A minibinder against an OmpA family protein

Target, a bacterial OmpA family protein: MNYSDFDQNPDYVVETSNKQNDRPAGLEKKIITQLNINFNVNSVTIKSTQLDQLRQMAELMKTYPDTTVVIEGHTDSRGSATKNLEISRRRAQSIKKYFANTFGIAPERITAEGFGDTRPIASNATSEGRRKNRRVLVILYGNAEKP

Starting minibinder, 88 residues: EDEDDEEDEDRIVSTLATAFIDKDELKIELNLTFLRPSGSVKTLKYEVKFKSEKTIEKVAEIVEEQIKDGPLENVEEFLRRIYKEIEE

Computed backbone of the complex, before any changes:
């Protein structure tokens, strides 16, 4: 499988396969899903495509009941620490409400926290870095063995 | 700063990465969603399937490191690292 077309064909599906091994399938399966959502300054708005992505994650959780999701809200460093904590918490809690109330995921499987500006992943000195820091990270992890 | 909210270029507004990992197979699905300056949305989709007991552990380490440690920011580099390992 060739990956050299990433830049030139934005709507393609890339698939690769090596020689299939005849050994039994692995006994321990894992699923890891990350949804990263970037936000404009002070925004908490979830777009319809992002809601569809959250629904896909919820379907995985229903298929694999041994999974949990962690939702982390983050901001850039501008503004007060108090406001940044509030915004980051609102971002995370809004997504938790979708999982619990709209998609029917048991609340004990959902952790949501806001971290304000305390966990940057890029420089707050640049516009691009601040955009990367304005994010919600939704991480689904667990055992992918069917019940 | 109003420059932070300028929409003069395509920009990523979300990434969704899913990996199914076991000892002898791996499947990765990636969806990158962009907002164009026009206001329209564009999605790039990638799927990687891989079976090899020799290299699956190393590939799984790369996948877990990227997915757990932070948002996926450079899809081309991520996929290139994976393909380099599975070519061995």
């Amino acid at each position: 499988m060739n990956y050299s077309d990433f830049d030139q064909n934005p709507d393609y599906v890339v698939e690769t396969s090596n020689k299939q091994n005849d050994r039994p399938a692995g006994l321990e399966k894992k699923i890891i899903t990350q949804l990263n959502i970037n936000f404009n300054v002070n925004s908490v708005t979830i777009k319809s495509t992002q809601l569809d992505q959250l629904r896909q994650m919820a379907e995985l959780m229903k298929t694999y009941p041994d999974t949990t999701v962690v939702i982390e809200g983050h901001t850039d460093s501008r503004g007060s620490a108090t406001k940044n904590l509030e915004i980051s918490r609102r971002r995370a809690q809004s997504i938790k409400k979708y999982f619990a109330n709209t998609f029917g995921i048991a609340p004990e499987r959902i952790t949501a926290e806001g971290f304000g500006d305390t966990r940057p992943i890029a420089s707050n000195a640049t516009s691009e870095g601040r955009r990367k820091n304005r994010r919600v990270l939704v991480i689904l992890y667990g055992n992918a063995e069917k019940p | 700063e109003d420059e932070d909210d300028e929409e003069d270029e395509d920009r990523i507004v979300s990434t969704l990465a899913t990996a199914f990992i076991d000892k002898d197979e791996l499947k990765i699905e990636l969806n990158l969603t962009f907002l164009r300056p026009s206001g329209s949305v564009k999605t790039l989709k990638y799927e990687v399937k891989f079976k090899s007991e020799k290299t699956i552990e190393k590939v799984a380490e790369i996948v877990e490191e990227q997915i757990k440690d932070g948002p996926l920011e450079n899809v081309e580099e991520f996929l290139r690292r994976i393909y380099k390992e599975i070519e061995e």

The binder's first strand ran antiparallel to the target strand spanning Lys30 to Asn38, joined by backbone hydrogen bonds. Its acidic N-terminal loop met the target's Arg78, Arg130 and Arg134, while its second helix lay against the target's N-terminal region. All structures and binding effects described here were computed, not measured. Each step mutated the reference, the best binder so far.

The Thr33Gln/Ile67Phe variant's affinity was estimated to be higher than that of the starting design. In the binder's second strand, Thr33 had only grazed the target, whereas the longer Gln33 hydrogen-bonded to target Gln56. Loop residue Ile67 had contacted target Ile32 and Gln34, but Phe67 found no lasting partner. The pose shifted, bringing binder Leu16 against target Thr33 and Gln56. Neither mutation could be credited alone, and both were carried into the new reference.

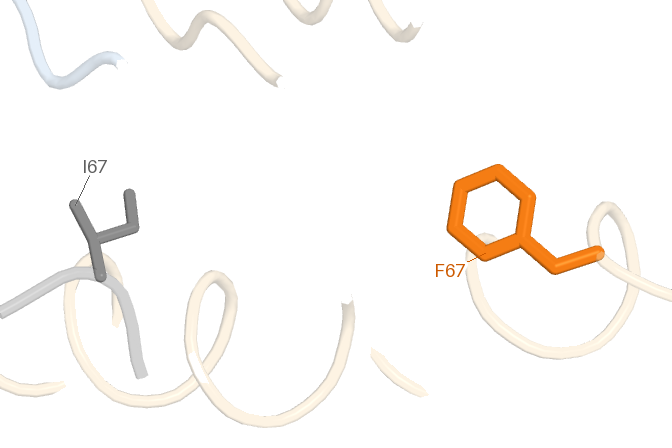
Ile67Phe, with the old binder overlaid on the new pose, the old side chain gray and the new orange; target residues, blue in the close-ups, are too distant to appear here. In every panel, a dashed line is a polar contact in that particular model; the text goes by what most predictions agree on, which may be fewer bonds.

With Leu16Lys/Glu73His, the binder was predicted to underperform the reference by far, and no reliable pose emerged. Binder Leu16, in the first strand, had rested against target Thr33, Leu35, Gln53, Gln56 and Met57, a partly hydrophobic patch probably ill suited to a charge. Binder Glu73, in the second helix, had formed a salt bridge with target Lys132 that histidine would be unlikely to preserve. Either change could have been responsible.

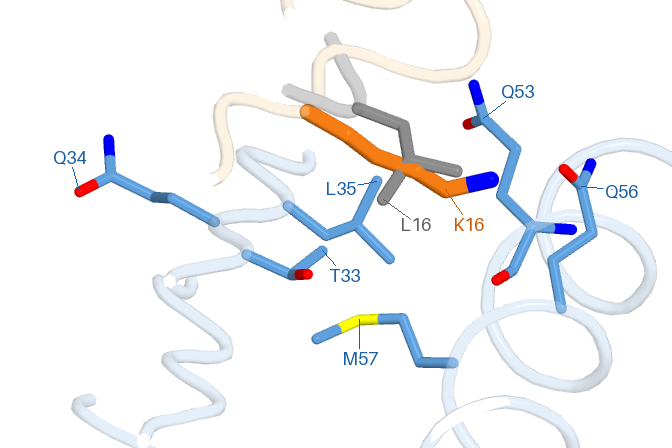
Leu16Lys overlaid on the earlier pose, near target Leu35, Gln53, Gln56 and Met57.

When Arg11His/Ala19Ile was modeled, the stability of the complex was essentially unaffected, and the reference stood. Histidine in the binder's N-terminal loop still lay against target Arg131, without arginine's like-charge pairing. Binder residue 19 kept its backbone bond to target Ile32, which needs no particular side chain. The pose moved, exchanging some contacts for others.

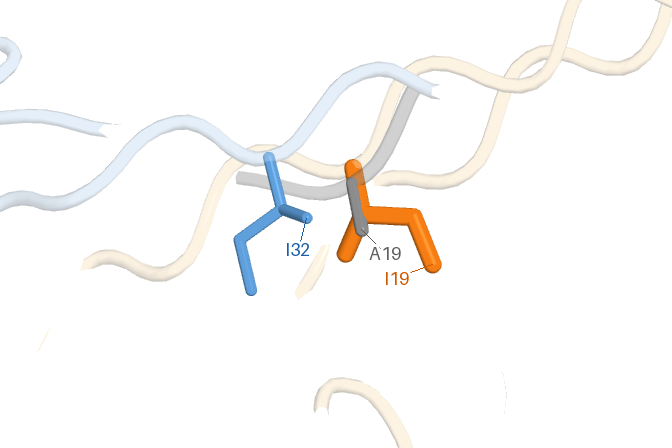
Ala19Ile beside target Ile32.

If Leu16Val/Pro71Ser were made, binding would probably be compromised. The shorter valine still reached target Leu35 and Gln53, but no longer Thr33, Gln56 or Met57. Binder loop residue 71 went from no stable contact to brushing target Gln34. Poorer filling of the patch was a plausible cause, although the pose also changed. The pair was dropped.

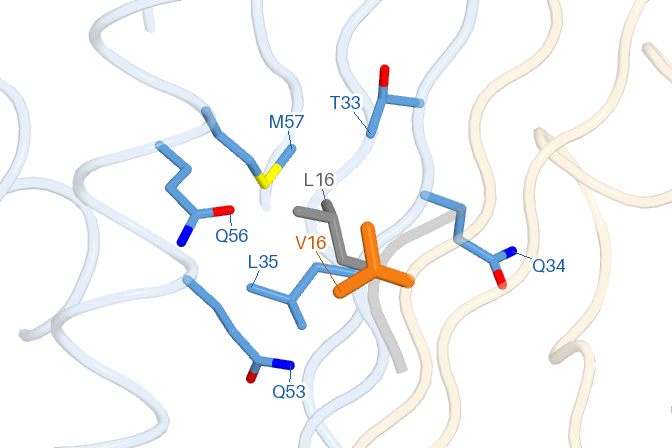
Leu16Val among target Thr33, Leu35, Gln53, Gln56 and Met57.

The Gln33Ala/Glu77Gln variant's affinity was estimated to be far below that of the reference. Alanine could not make the binder's hydrogen bond to target Gln56, and in the altered pose binder Leu16 lost target Thr33 and Gln56. Residue 77, in the binder's second helix, stayed at the fringe of the interface. This suggested, without proving, that Gln33 mattered.

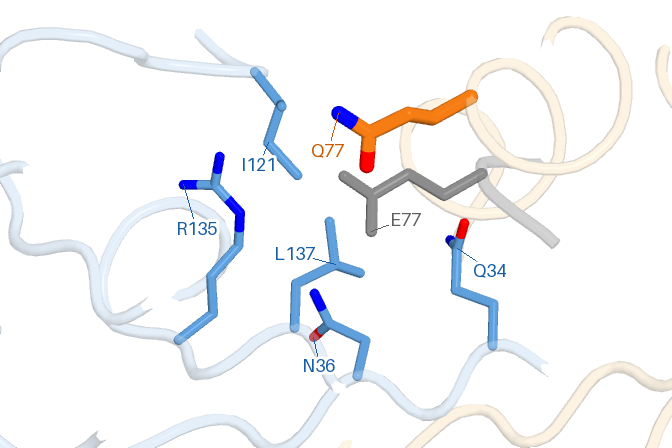
Glu77Gln near target Gln34, Ile121 and Leu137.

With Val13Ile/Pro37Asn, the binder was predicted to outperform the reference. In the first strand, Ile13 retained valine's backbone pairing with target Asn38 and added packing and a backbone hydrogen bond to target Gln50. In a binder loop, Asn37 hydrogen-bonded to target Lys47, where proline had made no persistent contact. Either addition may have helped, and the variant, with its shifted pose, became the reference.

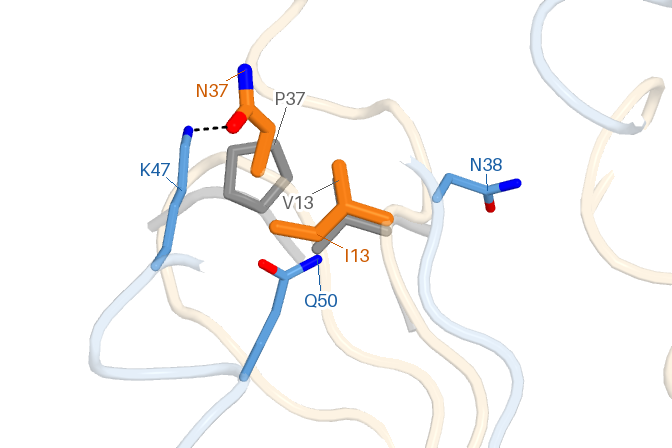
Val13Ile/Pro37Asn with target Asn38, Lys47 and Gln50.

When Leu16Asp/Lys42Glu/Glu77Asp was modeled, the complex was severely destabilized and had no dependable pose. Binder Lys42, in the third strand, had lacked a regular partner, and binder Glu77 had been peripheral. The likeliest cause was therefore the carboxylate at position 16, costly to strip of water beside target Leu35 and Met57.

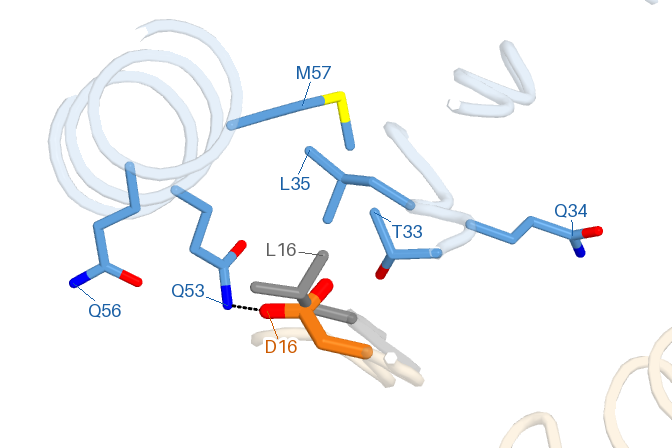
Leu16Asp near target Leu35, Gln53, Gln56 and Met57.

If Lys23Gln/Leu44Tyr were made, binding would be expected to suffer greatly. Binder loop residue Lys23 had lain against target Glu28 and paired with its backbone, and glutamine did neither. Position 44, in the binder's third strand, had no consistent target contact before or after. The pose shifted, and binder Arg11 lost a salt bridge to target Glu128. The bulkier tyrosine may also have disturbed the binder's fold.

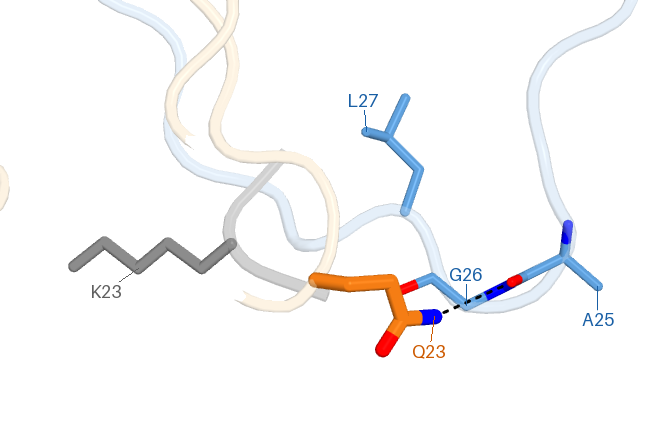
Lys23Gln, with the old binder overlaid on the new pose, near target Ala25, Gly26 and Leu27.

The Ala17Ser/Arg36Tyr/Glu61Lys variant's affinity was estimated to exceed that of the reference. Ser17 kept alanine's backbone bond to target Gln34, while position 36 in the binder's second strand and position 61 in its first helix remained out of regular contact. Elsewhere, binder Gln33 gained hydrogen bonds to target Gln53, and binder Tyr46 settled against target Val14. Any benefit thus seemed indirect. All three mutations passed into the new reference.

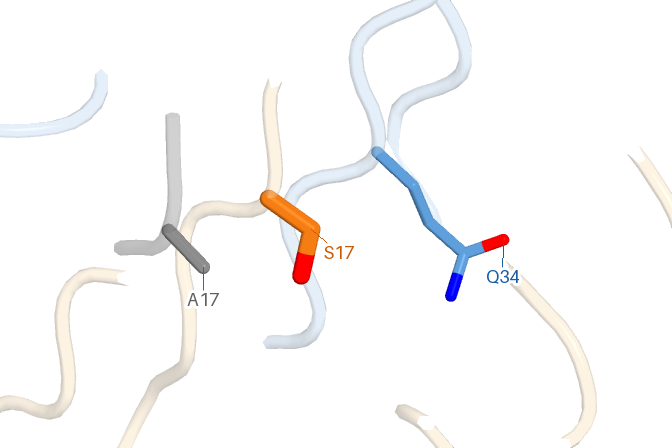
Ala17Ser beside target Gln34.

With Ser14Ala/Asp69Asn/Gly70Glu, the binder was predicted to fall far short of the reference and could not be placed with confidence. Ser14, in its first strand, had touched target Ile37 and hydrogen-bonded to target Gln53, and alanine lacks the hydroxyl for such a bond. Binder loop residues 69 and 70 had no lasting target contacts, although replacing a glycine can strain a turn.

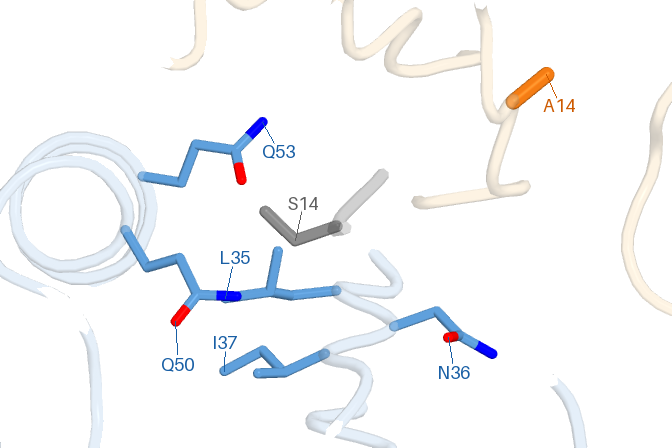
Ser14Ala overlaid on the earlier pose, near target Ile37, Gln50 and Gln53.

When Glu1Ser/Gly70Glu was modeled, the complex was about as stable as before, and the reference was retained. Neither binder loop position engaged the target consistently before or after. Since Gly70Glu was tolerated here, the preceding loss more likely came from Ser14Ala or Asp69Asn.

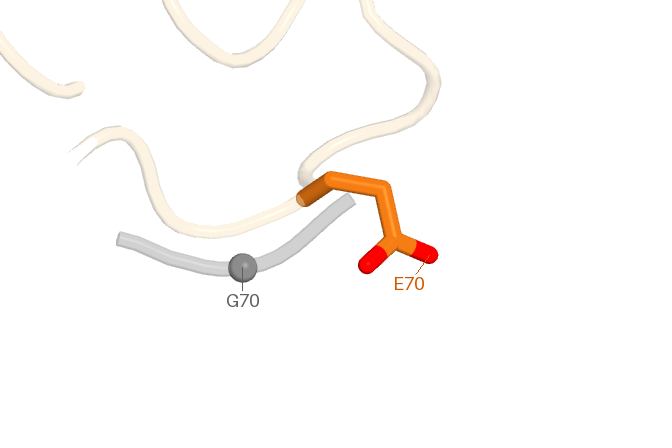
Gly70Glu, with no target residue near enough to be drawn.

If Phe20Met/Lys27Ser were made, binding would probably be weakened. Phe20, in the binder's first strand, had lain against target Ile31, Tyr64 and Ala144, and methionine no longer reached Tyr64. Binder position 27, in the second strand, stayed out of regular contact. The loss of packing between aromatic rings offered the simplest explanation.

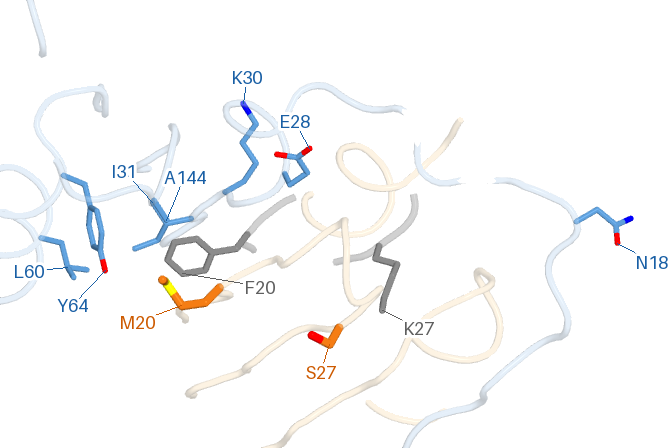
Phe20Met/Lys27Ser, with target residues including Ile31, Tyr64 and Ala144.

The Arg11His/Leu44Phe variant's affinity was estimated to be lower than that of the reference. Binder His11 again lay against target Arg131. Binder Phe44 reached target Pro10, which leucine had not, but binder Leu35 lost target Gln53. Arg11His had been tolerated earlier, so suspicion fell on position 44, where both aromatic replacements accompanied predicted losses.

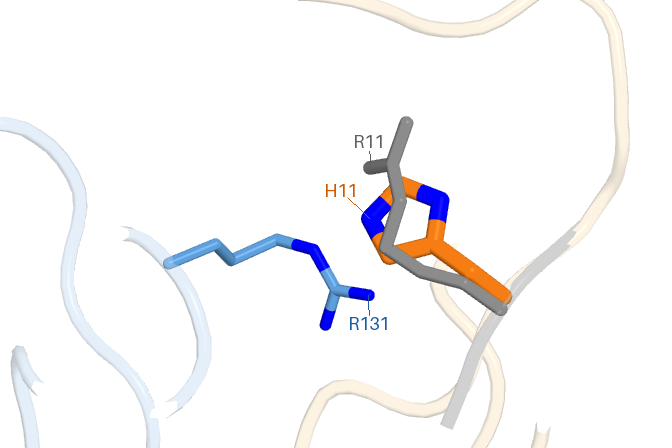
Arg11His beside target Arg131.

With Lys27Arg/Asn37Leu, the binder was predicted to perform like the reference, which was kept. Binder residue 27 remained basic and without a stable partner. Binder Asn37 by now only skimmed target Lys47, and leucine packed against that lysine instead. A hydrogen bond there appeared dispensable.

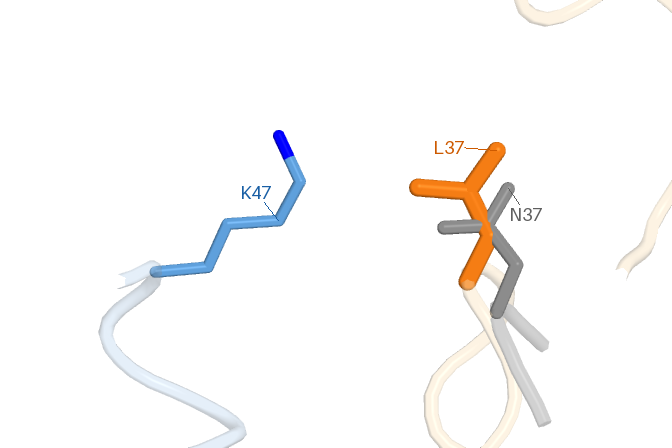
Asn37Leu beside target Lys47.

When Ile13Leu/Lys23Arg was modeled, the complex was destabilized. Binder Leu13 kept the pairing with target Asn38 and touched target Lys47 and Gln50, but lost the backbone hydrogen bond to Gln50. Binder residue 23 was marginal as either lysine or arginine. Isoleucine, whose β-branching favors strands, may have held the backbone in a better position.

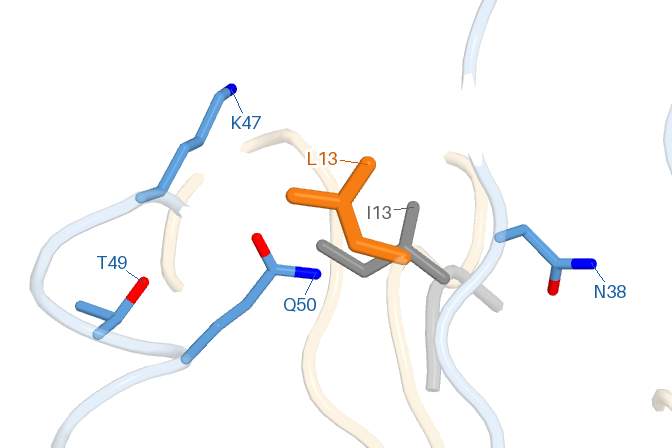
Ile13Leu among target Asn38, Lys47, Thr49 and Gln50.

If Thr15Ile/Thr18Gly/Phe78Leu were made, binding would probably be much impaired. Binder Ile15 preserved the backbone bond to target Asn36, but Gly18 gave up threonine's packing on target Ile31 and may have loosened the strand. In the binder's second helix, Phe78 had covered target Ile32, Thr33 and Gln34, whereas leucine reached only Gln34. Both losses could have contributed, and the variant was set aside.

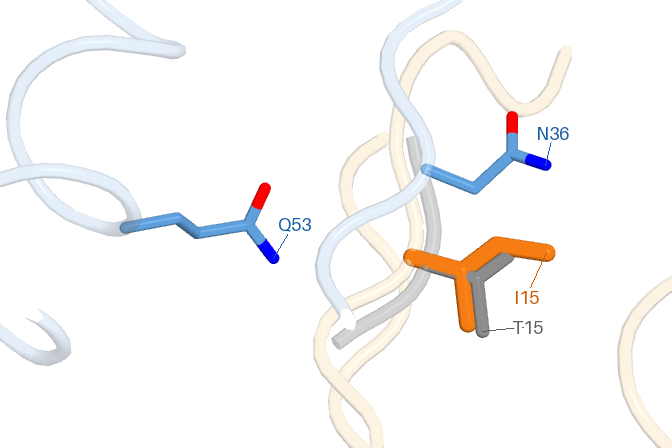
Thr15Ile near target Asn36 and Gln53.

The best design overall carried Val13Ile/Ala17Ser/Thr33Gln/Arg36Tyr/Pro37Asn/Glu61Lys/Ile67Phe. It was predicted to bind far better than the starting design, with a confidently modeled interface.

Its sequence: EDEDDEEDEDRIISTLSTAFIDKDELKIELNLQFLYNSGSVKTLKYEVKFKSEKTIEKVAKIVEEQFKDGPLENVEEFLRRIYKEIEE

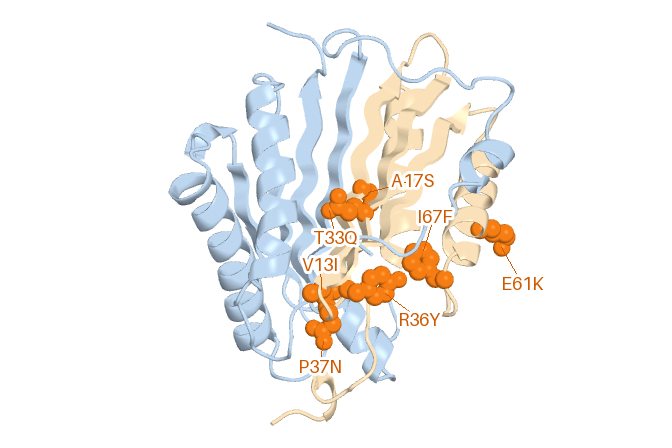
The final complex, target pale blue and binder pale orange, with side chains that differ from the start as orange spheres.

For this target, the predictions favored a binder strand whose residues 13 to 21 paired with target Lys30 to Asn38. Along it, they favored isoleucine at 13 against target Gln50, a small hydrogen-bonding residue at 14 toward Gln53, leucine at 16 against Leu35 and Met57, threonine at 18 on Ile31, and an aromatic ring at 20 beside Tyr64. Beyond the strand, they favored binder Gln33 reaching target Gln53 and Gln56, and binder Phe78 covering target Ile32 to Gln34. Binder Asp4, Asp5 and Glu73 faced target arginines and Lys132, although the aspartates were never varied.

The predictions argued against a charged or shorter side chain at binder position 16, against trimming positions 14, 18, 20, 33 or 78, and against aromatic residues at 44. Positions 1, 11, 19, 37 and 70 appeared more permissive. Because every step combined mutations, these preferences for individual residues remained inferences.